Student: The target is dynein light chain from Triparma: MDDLQSSEELAFIPEQVEPLLYEAIDAVLQKESYDEDKVKGWVDQLCSLCLKSLADLQKPYKYVVTCQVMQRTGAGIHTAHSCFWNREDDNLAQVIWPSDKKGTPKDTNNSRLVCIITAVGFSL

The starting nanobody, numbered sequentially along its chain, is: EVQLVESGGGLVQPGRSLTLSCAASGFTISGGFSGWYRQAPGKQRELVAAIIAGEPYYADSVKGRFTISRDNAKNSIYLQMNSLRPEDTALYYCAARSAYDPESYWGQGTQVTVSS

All structures and binding outcomes here come from computation, not experiment.

What does A53G+Y57L do to the binder?

Tutor: In CDR2, A53 rests against target K52, and Y57 against target A27 and L49. The mutant is predicted to bind more tightly and becomes the running best. G53 only grazes the target helix, while binder L57 keeps the L49 contact. Smaller residues may let the loop settle better, though neither mutation can be credited alone.

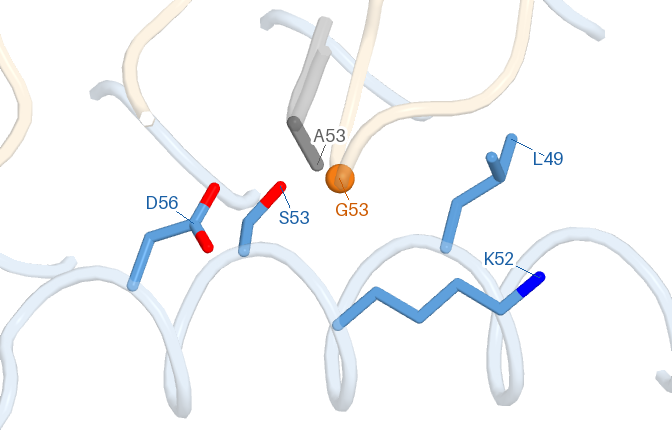
A53G beside target L49, K52, S53 and D56, with the old side chain gray, the new orange and target residues blue. These views use one predicted model apiece and draw its polar contacts as dashes; only those that persist from model to model count as bonds in the text.

Student: What about G31I+G53L+A99R+S104G?

Tutor: All four make glancing target contacts: G31 with D56, G53 with K52, S53 and D56, A99 with Q16 and L57, and S104 with E23. This mutant is predicted to bind far more weakly. No reliable pose emerges, so crowding by the larger side chains is only a guess.

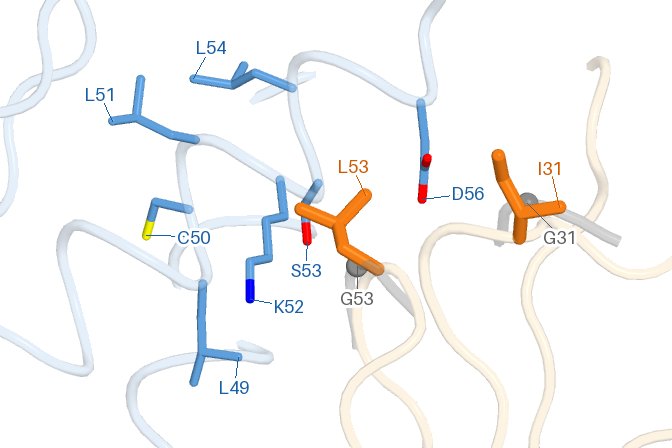
G53L and G31I overlaid on the earlier pose, along target L49 to L54 and D56.

Student: And G31N+G53N+L57H+Y100G?

Tutor: Both glycines skim target D56, binder L57 leans on target L49, and Y100 makes a backbone hydrogen bond to target Q16. The combination is predicted to bind more weakly. The nanobody docks differently, with N31 and N53 bonding to target Q58, G100 to D56, and H57 lying against E9. These contacts apparently fail to compensate for the old arrangement.

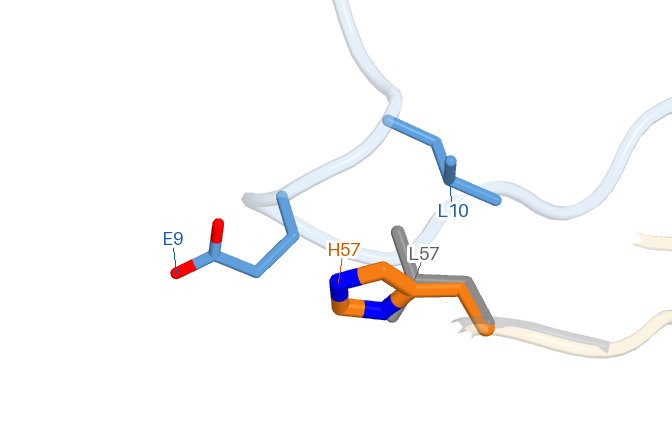
L57H near target E9 and L10, with the old binder overlaid on the new pose.

Student: What does Y100G do alone?

Tutor: It removes the ring from the CDR3 residue bonded to target Q16. Predicted binding is tighter, and the mutation joins the running best. The backbone hydrogen bond survives, so the contacts don't explain the gain; glycine may allow a more comfortable loop shape.

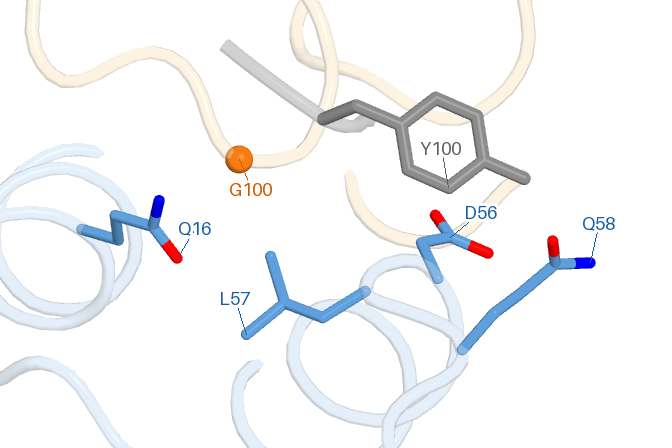
Y100G with target Q16, D56, L57 and Q58.

Student: How does G53D fare?

Tutor: G53 lightly brushes target K52, S53 and D56. With aspartate there, the nanobody is predicted to bind much more weakly, and has no convincing pose. Despite the nearby lysine, there may be too little room, or D56 may repel the added negative charge.

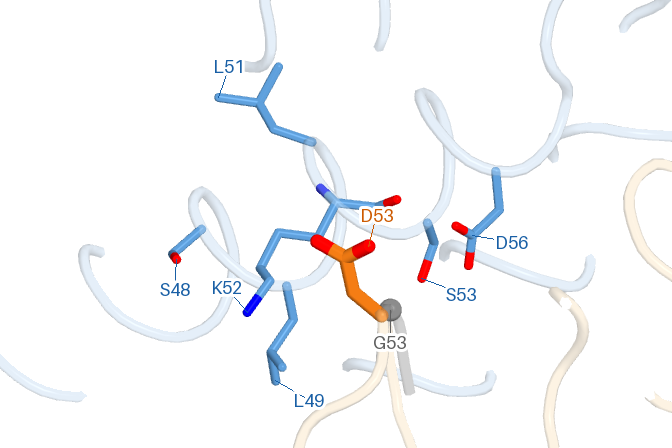
G53D overlaid on the earlier pose, near target K52, S53 and D56.

Student: What happens with G31R+G32T+G53F+G100N?

Tutor: The first three glycines graze target D56, and G100 bonds through its backbone to target Q16. Modelled binding is far weaker, with no dependable placement. Replacing four glycines could crowd the helix or restrict the loops, but their effects can't be separated.

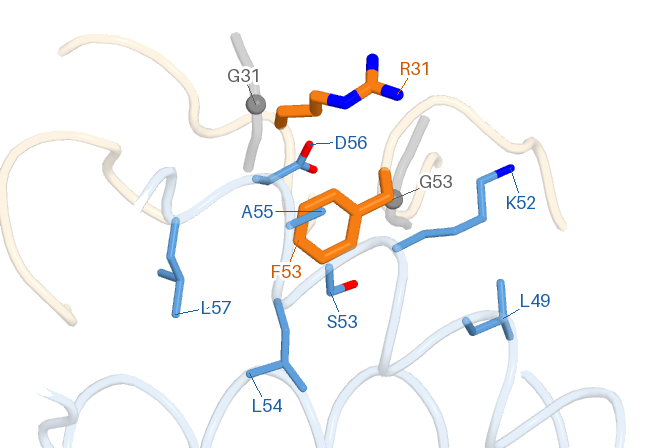
G53F and G31R overlaid on the earlier pose, near target L49 and K52 to L57.

Student: And G31N+A99G+D101N+S104K?

Tutor: G31 sits lightly against target D56, A99 against target D56 and L57, and S104 against target E23; D101 has no lasting partner. This mutant is predicted to bind more tightly, and all four mutations carry forward. K104 now packs against E23 and forms a salt bridge, while N31, G99 and N101 make little or no contact. Elsewhere, binder S30 and E55 gain hydrogen bonds to target D56 and Q45, and binder L47 meets target D26, though binder Q44, E46 and I52 lose some packing. The salt bridge plausibly helps, but no mutant isolates it.

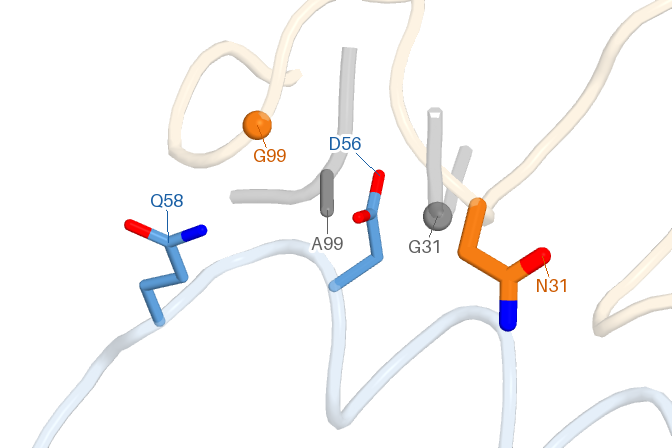
A99G and G31N near target D56 and Q58, with the old binder overlaid on the new pose.

Student: What comes of A59E+R97Y?

Tutor: A59 in CDR2 scarcely reaches target Q30, while R97 in CDR3 lies against target L20 and salt-bridges E23. The pair is predicted to bind far more weakly. E59 gains a salt bridge to target K31, and Y97 contacts P19, L20 and E23, hydrogen-bonding to the last. However, the arginine's charge pairing disappears, as do K104's packing on E23 and a backbone bond that G100 now makes to target D56 in the running best. Those losses probably outweigh the gains.

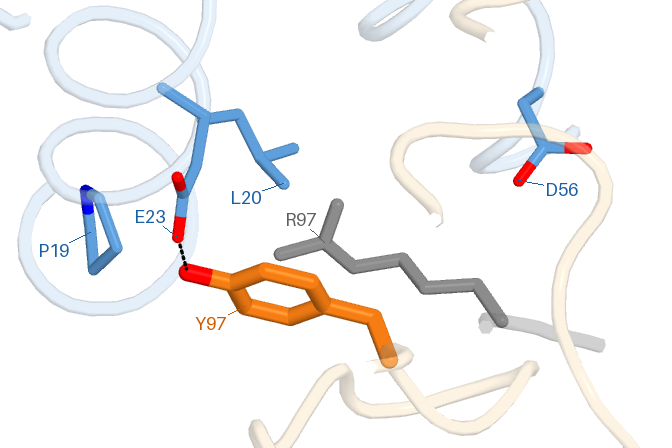
R97Y with target P19, L20, E23 and D56.

Student: How about G32N+A59S+S98R+G100L?

Tutor: G32 and S98 skim target D56, A59 skims target Q30, and G100 pairs backbone to backbone with D56. Predicted binding weakens sharply, and no trustworthy pose remains. Adding bulk around D56 may keep the loops from approaching.

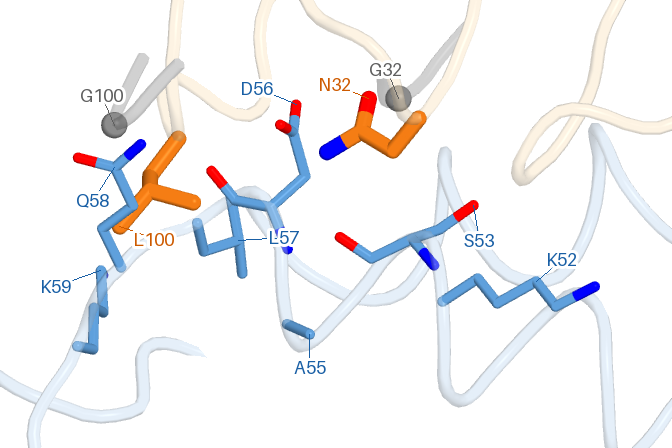
G100L and G32N overlaid on the earlier pose, near target K52, S53 and A55 to K59.

Student: What about N31R+G53L?

Tutor: N31 has marginal contact with target D56, and G53 with target K52. The mutant is expected to bind much more weakly and cannot be placed reliably. Leucine may not fit against the helix, although the arginine could also be responsible.

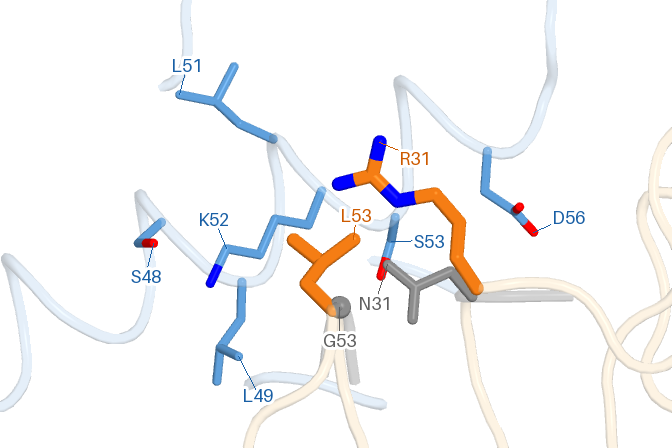
G53L and N31R overlaid on the earlier pose, near target L49, K52, S53 and D56.

Student: What does P102I do?

Tutor: P102 in CDR3 rests on target Q16. Replacing it makes predicted binding far weaker. Isoleucine still touches Q16, and binder L47 loses its packing on target D26, which hardly explains so large a drop. Proline's ring may hold the loop in a useful shape.

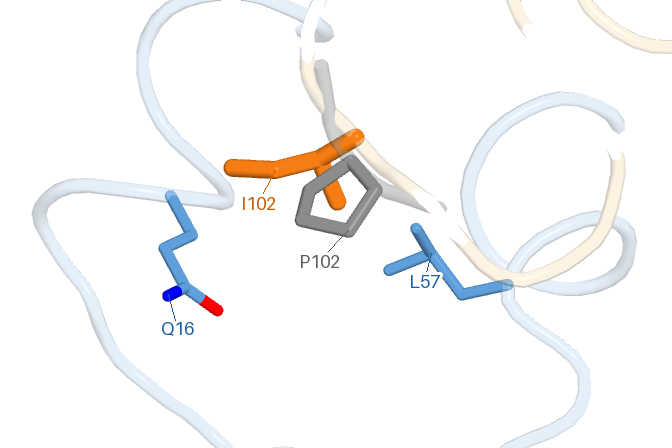
P102I with target Q16 and L57.

Student: And F33K+G100D?

Tutor: F33 in CDR1 lies against target E23, and G100 bonds to the backbone of target D56. This mutant is predicted to bind far more weakly, with no credible pose. Lysine might seem suited to E23, but it sacrifices aromatic packing, and aspartate brings like charge toward D56. Either could be costly.

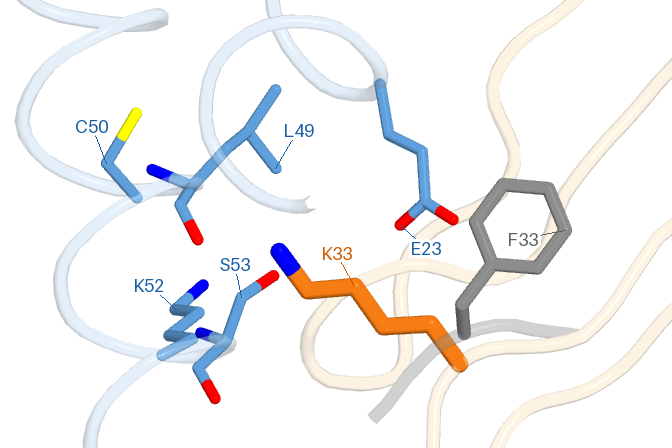
F33K overlaid on the earlier pose, near target E23, L49, K52 and S53.

Student: How does R97H+K104N turn out?

Tutor: Both original residues form salt bridges with target E23. Without them, the nanobody is predicted to bind much more weakly. H97 still touches and hydrogen-bonds to E23, but N104 hardly reaches it, and binder S30 and E55 lose their hydrogen bonds. This suggests that largely neutral polar groups substitute poorly for positive charge here.

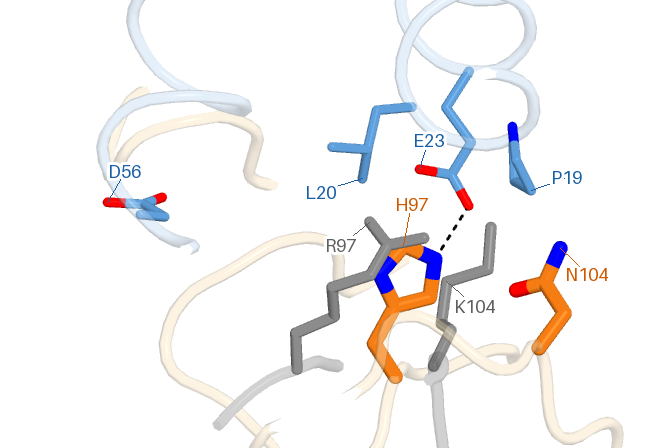
R97H and K104N with target P19, L20, E23 and D56.

Student: What about L57Y+G99A?

Tutor: Binder L57 nestles against target A27 and L49, while G99 grazes target D56 and Q58. Restoring both starting residues gives weaker predicted binding. Each keeps the same partners, but binder E55 loses its hold on target Q45 and L49. Perhaps the larger tyrosine shifts CDR2, though alanine may contribute too.

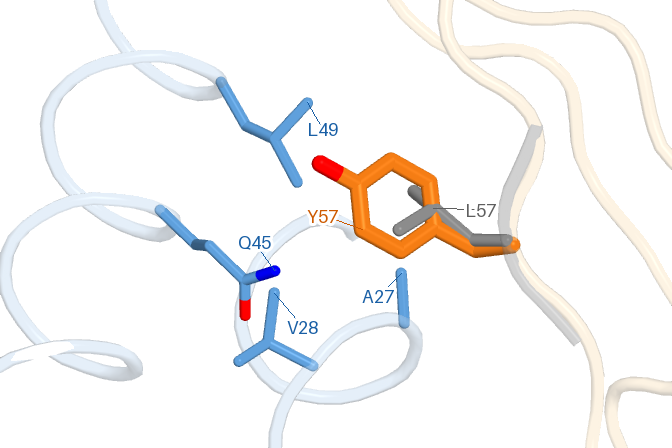
L57Y with target A27, V28, Q45 and L49.

Student: What happens with G32K?

Tutor: G32 in CDR1 just brushes target D56. The lysine mutant is predicted to bind far more weakly and finds no reliable pose. Opposite charge nearby is apparently not enough; the position may need glycine's small size or backbone freedom.

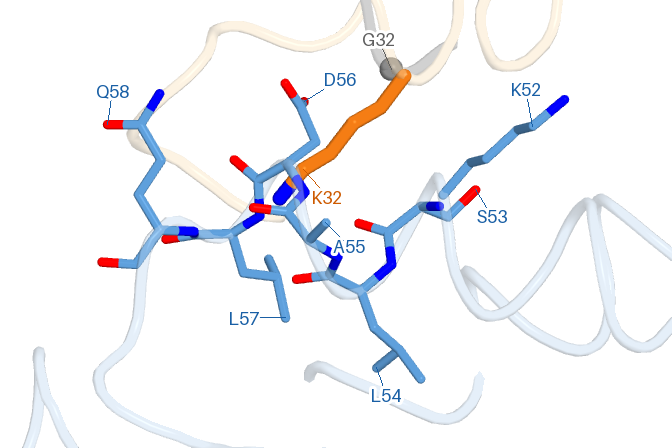
G32K overlaid on the earlier pose, along target K52 to Q58.

Student: And N31L?

Tutor: N31 makes only faint contact with target D56. Predicted binding is much weaker with leucine. That contact stays faint, while binder E55 and L57 lose packing on target L49 and A27, respectively. The local contacts don't explain this, so an indirect effect on loop shape is possible.

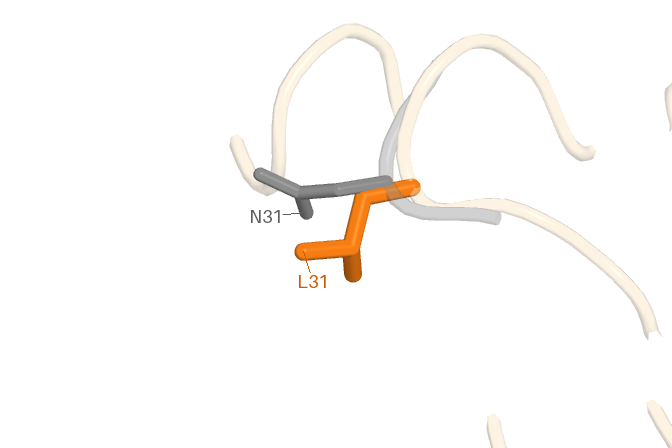
N31L, with no target residue close enough to be drawn.

Student: Which design comes out best overall?

Tutor: The one carrying G31N+A53G+Y57L+A99G+Y100G+D101N+S104K. It is predicted to bind far more tightly than the start, with moderate confidence in the modelled interface. Its sequence is: EVQLVESGGGLVQPGRSLTLSCAASGFTISNGFSGWYRQAPGKQRELVAAIIGGEPLYADSVKGRFTISRDNAKNSIYLQMNSLRPEDTALYYCAARSGGNPEKYWGQGTQVTVSS

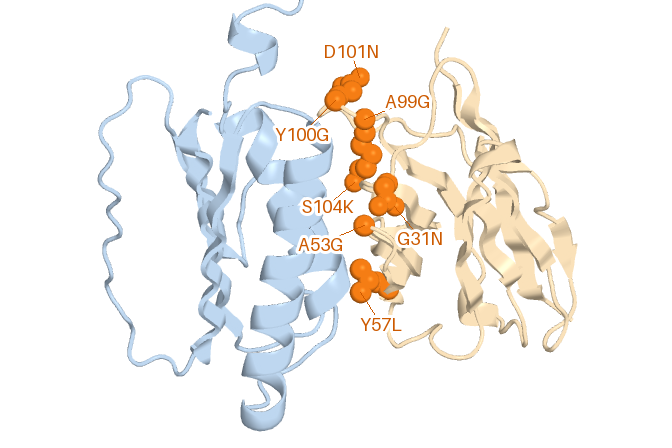
The final complex, with the target pale blue, the binder pale orange and side chains that differ from the start as orange spheres.

Student: So what does this target want from a binder?

Tutor: The predictions favor positive side chains at binder positions 97 and 104 around target E23, with aromatic F33 packed alongside. Target A27 and L49 suit aliphatic partners: binder L57 covers both, I52 meets L49, and framework L47 meets A27. Polar contacts complete the interface, joining binder S30 and the G100 backbone to target D56, binder E55 to target Q45, and binder E46 to target K31.

Near the target stretch from K52 to Q58, they favor glycine at binder positions 32, 53 and 100, and perhaps 99. They also favor keeping binder N31 and P102, despite their modest contacts. Avoid neutralizing the partners of E23, or adding bulky or charged side chains at those glycines, even when an opposite charge lies nearby.